Substitutions in a nanobody against archaeal translation initiation factor 1A 1

The target is translation initiation factor 1A 1 from Archaea.

Target sequence: MTLADLKKPTSRATPSTEETFTRVRTPRRENNEILATVESLLGANRLRLRCMDGVVRMGRIPGSMKKKTWIREGDVVIVVPWEFQNEKADVIWKYTRPQVDWLERKGYLKG

Starting nanobody, numbered sequentially along its chain: QVQLQESGGGLVQAGGSLRLSCAVSGITFSRAYMYWYRQAPGKQRELVAIIAANGQKIYADSAKGRFTISRDNTKNTVYLQMDNLKPEDTAVYYCNAWLFIRSYWGQGTQVTVSS

Here is the predicted structure of the unmutated complex.
Amino acid sequence: MTLADLKKPTSRATPSTEETFTRVRTPRRENNEILATVESLLGANRLRLRCMDGVVRMGRIPGSMKKKTWIREGDVVIVVPWEFQNEKADVIWKYTRPQVDWLERKGYLKG
Amino acid sequence: QVQLQESGGGLVQAGGSLRLSCAVSGITFSRAYMYWYRQAPGKQRELVAIIAANGQKIYADSAKGRFTISRDNTKNTVYLQMDNLKPEDTAVYYCNAWLFIRSYWGQGTQVTVSS
């Protein structure tokens, strides 16, 4: 049994899930990224956010995201607070439900 | 086991004041976002006030200038001071806590404002 055999995928009978589930993005502290949950939708691409640093912020969905992403109440997102307006933030990432489950298992969502 | 227990409701005449309390156990209260909601008969439940984990306060328009939300992290308790009460403030008031993705509700306390 070679080292290559130990690294082989075990089956191709259900190949799609393993190939589509990639590394879950985590917030990068060097970029001032914070996890948040969406408390409510405020219209005009604005959100009220419960941020993990204890701050409620008004979030903005950038135009590059809004055409490709549907954000709902209860979603978990990564946000970047605005410089000099700490009560506001840009949404830069939205997690899928399996990714939220992964974050919870790994302790990123602990209170 | 998480528990939220509201108290301080009752009957009061218009123009009067009440202070609601919600005692919280079973979660890390200092990291929780605390909400007060109310529901009058035949109406949808509506937001009254929010106090964030860092103490930031947000009020619905109906509450501004008359109601004050506060918290005491040493007692794991959130408060709603209600002044200049009006008959339209009559409702069941609910405490709600958010700890990241988890939400917890109290059973509610009745506030009745007579004319």

All structures and binding outcomes described here are computed predictions, not measurements.

1. What does Asn54→Ile in the binder's CDR2 do? The predicted effect is positive, and this design becomes the incumbent, the best so far. Like asparagine, isoleucine touches target Gly54 and Val55 and forms a backbone hydrogen bond with that glycine, but its nonpolar side chain may suit the valine better. Binder Ala53 also gains a backbone bond to target Gly54, and binder Phe100 reaches target Val76.

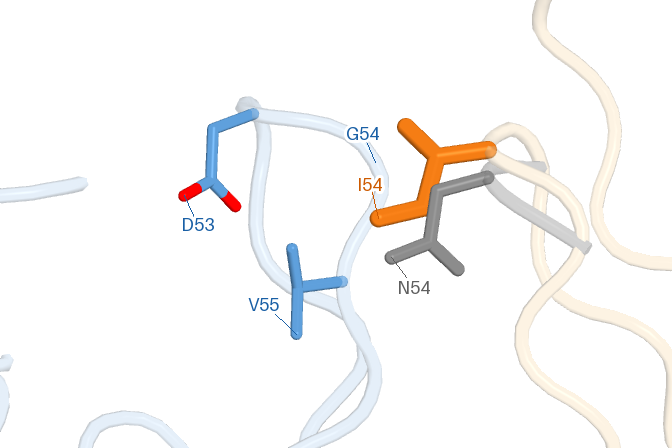
Asn54→Ile, with the old side chain gray, the new one orange, and target Asp53, Gly54 and Val55 blue. The close-ups each come from a single predicted structure, whose polar contacts are dashed; the discussion ignores those that don't recur across predictions.

2. How does Tyr35→Arg in CDR1 fare? Its predicted effect is strongly negative. Tyrosine lies against target Glu39 and hydrogen-bonds to target Arg50. Arginine forms a salt bridge with Glu39 but brings its positive charge close to Arg50, and that repulsion probably outweighs the gain.

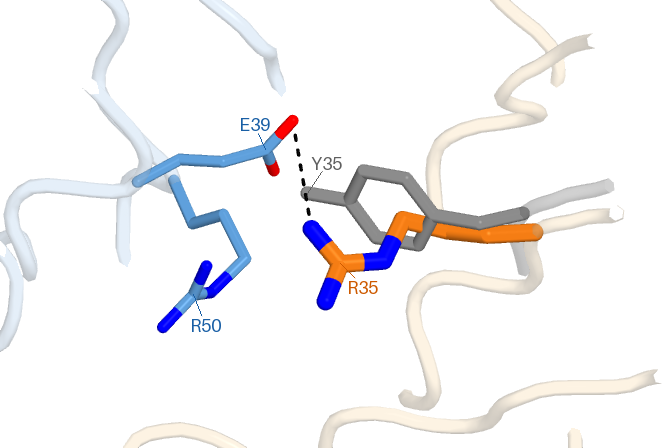
Tyr35→Arg beside target Glu39 and Arg50.

3. What about Tyr33→Val/Tyr35→Leu, both in CDR1? The pair has a large negative predicted effect. Binder Tyr33 rests on target Arg50, Gly54 and Val56 and bonds to nearby backbone, while Tyr35 spans target Glu39 and Arg50. The variant cannot be placed reliably, so the loss of the rings is only a plausible cause.

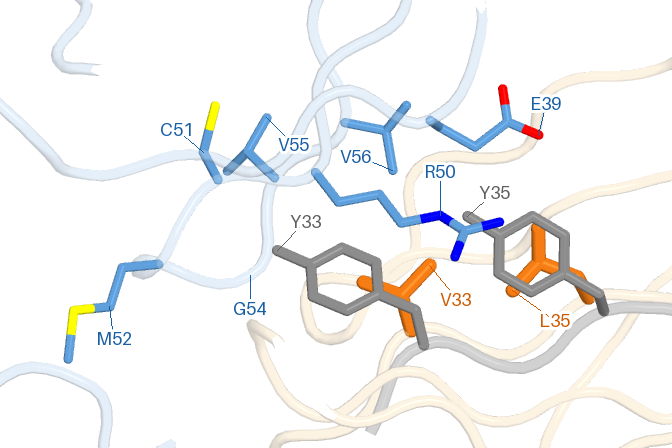
Tyr33→Val/Tyr35→Leu with target Glu39, Arg50, Gly54 and Val56.

4. What follows from Ile101→Phe in CDR3? The prediction is sharply negative. Isoleucine contacts target Leu109, and a rigid ring may fit poorly there, though no dependable binding geometry emerges to confirm this.

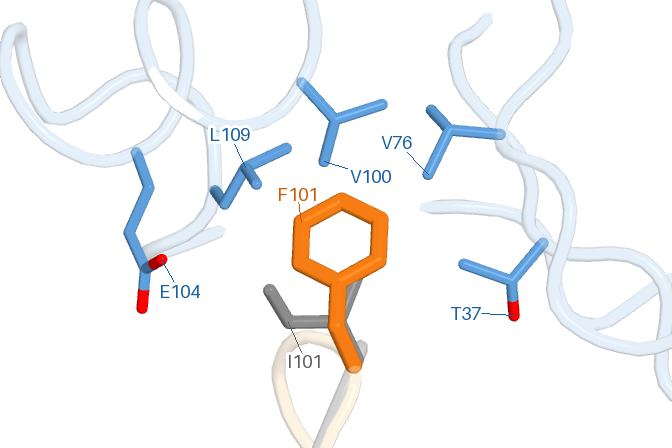
Ile101→Phe overlaid on the earlier pose, near target Val100, Glu104 and Leu109.

5. How does Ala53→Leu/Phe100→Met, spanning CDR2 and CDR3, compare? The predicted effect is positive, and both substitutions join Ile54 in the incumbent. Leu53 keeps alanine's contact and backbone bond with target Gly54. Met100 gives up target Leu35 and Val76, retains Ala36, Thr37, Met52 and Leu109, and bonds through its own backbone to Thr37, perhaps helped by its flexibility. Elsewhere, binder Arg31 bonds to the backbone of target Met52 and binder Ile101 reaches target Val100 and Glu104, while binder Ile54 loses its backbone bond. Neither substitution can be credited alone.

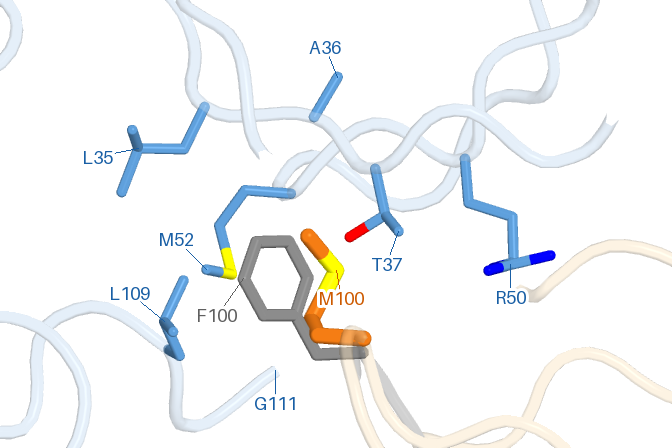
Phe100→Met among target Ala36, Thr37, Met52 and Leu109.

6. What happens with Gln56→Leu in CDR2? A strongly negative effect is predicted. Glutamine lies against target Val56 and hydrogen-bonds to its backbone. Leucine cannot make that bond and only grazes the valine, suggesting that this spot needs a polar group despite the nonpolar neighbor. Binder Tyr35 also loses a bond to target Glu39.

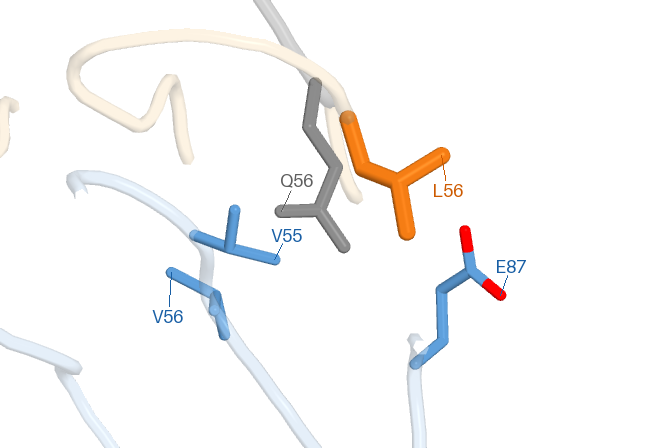
Gln56→Leu with target Val55, Val56 and Glu87.

7. Where does Tyr33→Gly/Ile58→Met, in CDR1 and CDR2, lead? The predicted effect is heavily negative. Both original residues touch target Val56, and the tyrosine also covers target Arg50 and Gly54. Glycine removes that side chain entirely, a likely cost, but the variant's placement is uncertain and methionine may contribute.

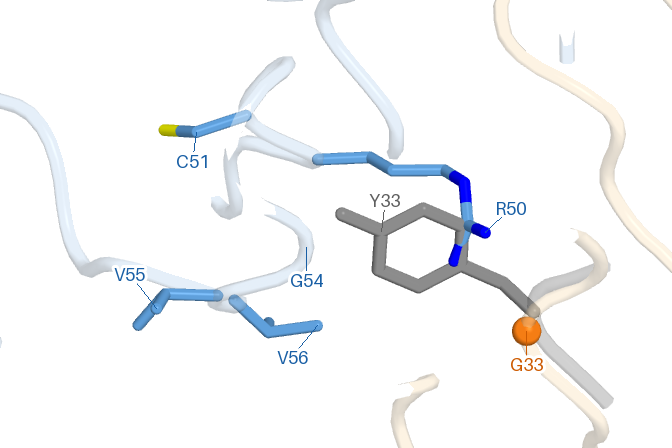
Tyr33→Gly with target Arg50, Gly54 and Val56.

8. What comes of Arg31→Phe/Met100→Tyr, in CDR1 and CDR3? Together they are strongly negative in the prediction. Binder Arg31 touches target Gly111 and bonds to the backbone of target Met52, a residue that binder Met100 also contacts. Phenylalanine cannot supply that bond and tyrosine may crowd the site, but without a trustworthy pose both ideas remain conjecture.

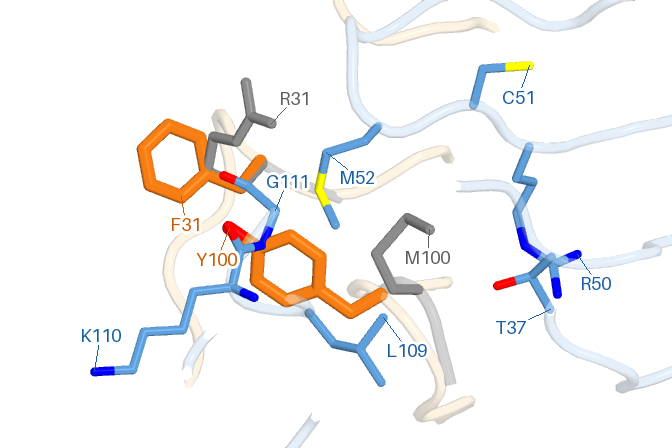
Arg31→Phe/Met100→Tyr overlaid on the earlier pose, near target Thr37, Met52 and Gly111.

9. How does Trp98→Phe in CDR3 turn out? Its predicted effect is negative. Either ring lies against target Arg50, so the contacts do not explain the difference. Tryptophan's broader, more electron-rich face may simply be the better partner for a cation.

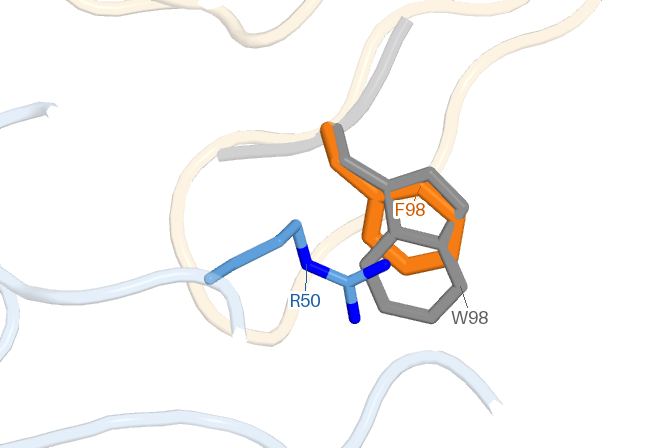
Trp98→Phe beside target Arg50.

10. What does Tyr35→Leu/Met100→Asp, in CDR1 and CDR3, bring? The computed effect is large and negative. Leucine cannot reproduce tyrosine's hydrogen bonds to target Glu39 and Arg50, and aspartate would put a charge where methionine meets nonpolar target Ala36, Met52 and Leu109. Either could be responsible, and the modelled complex is too uncertain to say more.

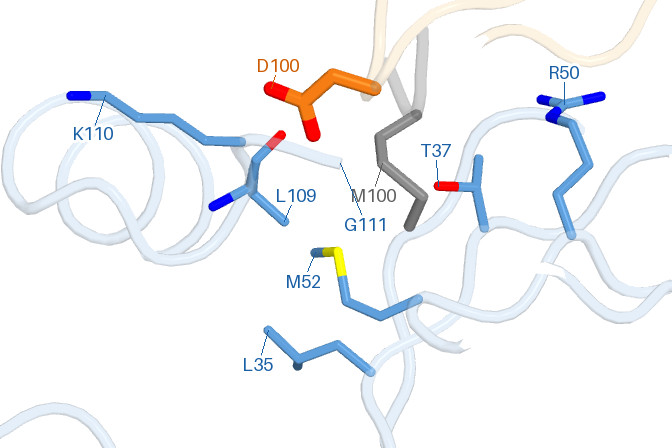
Met100→Asp overlaid on the earlier pose, near target Thr37, Met52 and Leu109.

11. What about Tyr33→Phe in CDR1? The effect is predicted to be positive, and Phe33 is carried forward in the incumbent. The ring still covers target Arg50, Gly54 and Val56, although the hydrogen bonds to the backbone of target Cys51 and Val55 disappear. Binder Arg31 also loses its bond to target Met52, and binder Ile101 its contact with target Val100. These losses do not explain the improvement; perhaps the hydroxyl's bonds never repay the cost of taking it out of water.

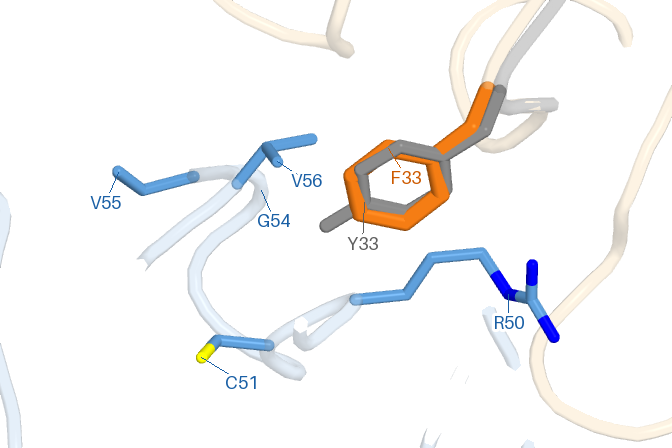
Tyr33→Phe with target Arg50, Cys51, Gly54, Val55 and Val56.

12. How does Ala52→Asn in CDR2 compare? Here the predicted effect is negative. Alanine only brushes target Gly54 and Val56, whereas asparagine bonds to the Gly54 backbone. However, binder Gln56 stops resting against target Val56 and binder Arg31 loses its bond to target Gly111, so accommodating the larger residue may unsettle other contacts.

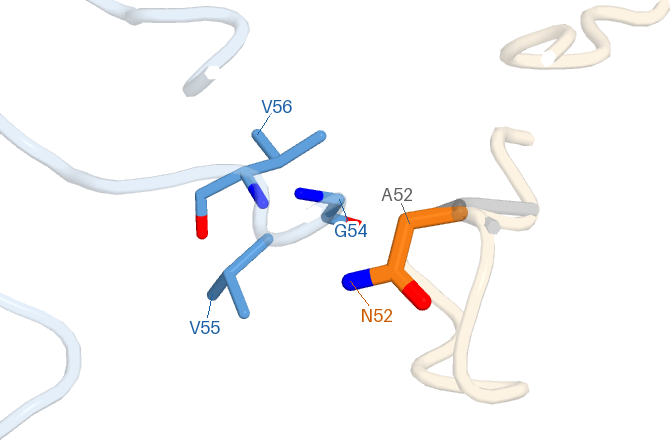
Ala52→Asn beside target Gly54, Val55 and Val56.

13. What happens with Phe33→Leu in CDR1? The prediction is strongly negative. Leucine keeps target Arg50 and Gly54 but no longer reaches Val56. Binder Tyr35 also loses its bond to target Arg50, and binder Ile50 parts from target Arg48. A flat ring seems necessary to span this patch.

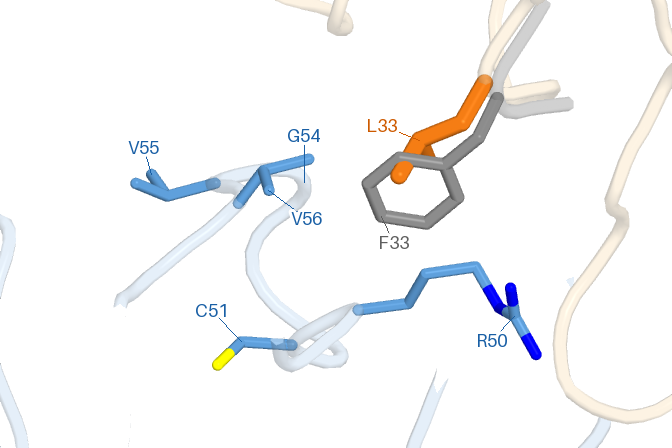
Phe33→Leu with target Arg50, Gly54 and Val56.

14. What follows from Tyr35→Gln in CDR1? A negative effect is predicted. Tyrosine bonds to both target Glu39 and Arg50, while glutamine holds only Arg50. Binder Tyr37 picks up a bond to Glu39, but binder Leu53 loses its backbone bond to target Gly54. Bridging both charges with one side chain appears to be the better arrangement.

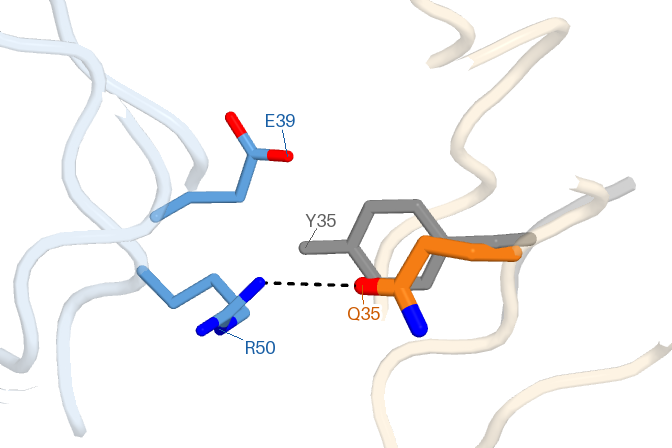
Tyr35→Gln beside target Glu39 and Arg50.

15. How does Phe33→Trp in CDR1 fare? Its predicted effect is sharply negative. Tryptophan retains target Arg50 and Gly54 but trades Val56 for Cys51. Since leucine also loses Val56, the size and shape of a six-membered ring probably matter more than aromatic or nonpolar character alone.

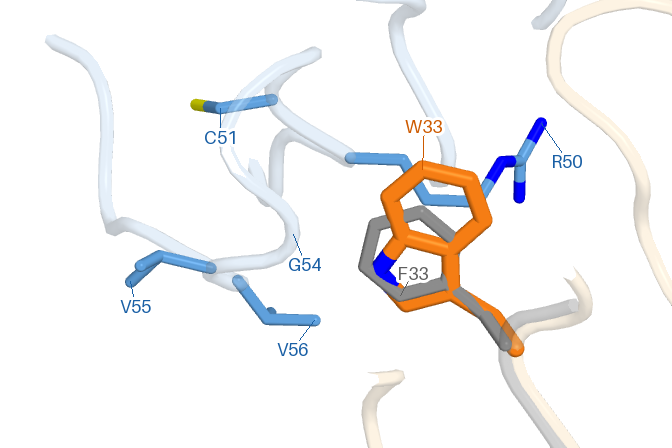
Phe33→Trp with target Arg50, Cys51, Gly54 and Val56.

16. What does Met100→His in CDR3 do? It has a large negative predicted effect. Histidine leaves methionine's partners, target Ala36, Thr37 and Met52, for Leu109, Lys110 and Gly111, and the binder shifts. Binder Arg31 loses target Gly111, and binder Ile101 loses target Glu104. A polar ring may be poorly suited to methionine's largely nonpolar site.

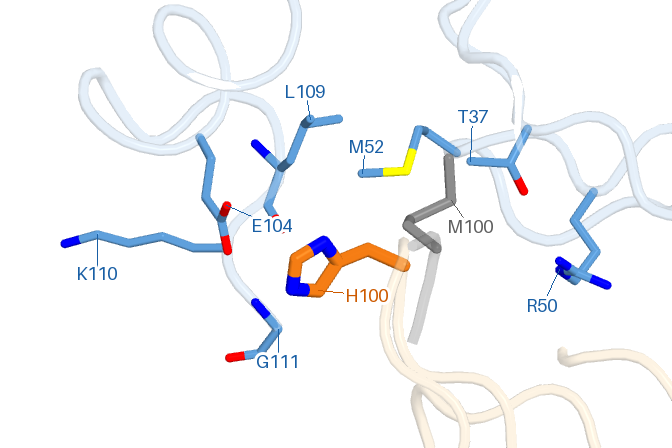
Met100→His with target Thr37, Met52, Leu109, Lys110 and Gly111.

The best overall is design 11, which carries Tyr33→Phe/Ala53→Leu/Asn54→Ile/Phe100→Met. Relative to the start, the predicted effect is strongly positive, and the interface is modelled with confidence.

Final sequence: QVQLQESGGGLVQAGGSLRLSCAVSGITFSRAFMYWYRQAPGKQRELVAIIALIGQKIYADSAKGRFTISRDNTKNTVYLQMDNLKPEDTAVYYCNAWLMIRSYWGQGTQVTVSS

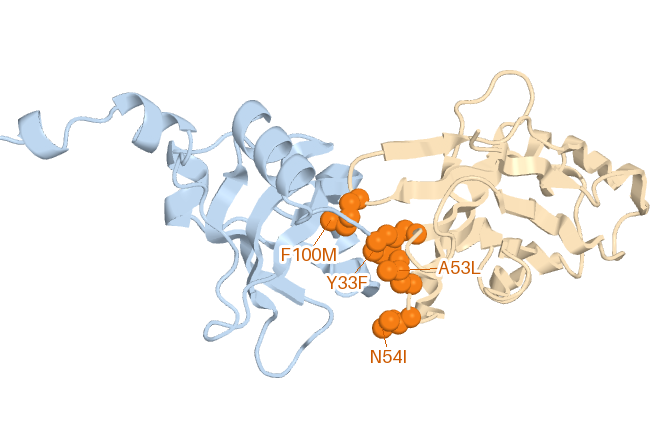
The final complex, with the target pale blue, the binder pale orange and the substituted side chains as orange spheres.

The predictions favor a binder that surrounds target Arg50 with aromatic residues: phenylalanine at 33, which also reaches target Val56, tryptophan at 98, and tyrosine at 35, which bridges to target Glu39. Along target Gly54 to Val56, they favor nonpolar Ile54 and hydrogen-bonding Gln56 on the binder, with Ala52 kept small; Leu53 and Ile58 line the same stretch, though neither is tested alone. In CDR3, the preferred design sets flexible, nonpolar Met100 against target Ala36 and Met52, Ile101 against target Leu109, and Arg102 in a salt bridge with target Glu104.

They argue against a positive charge or glutamine at binder position 35, leucine or tryptophan at 33, leucine at 56, a smaller ring at 98, histidine at 100 and phenylalanine at 101. On this surface, a new hydrogen bond or salt bridge appears to count for less than a side chain that fits without disturbing the contacts around it.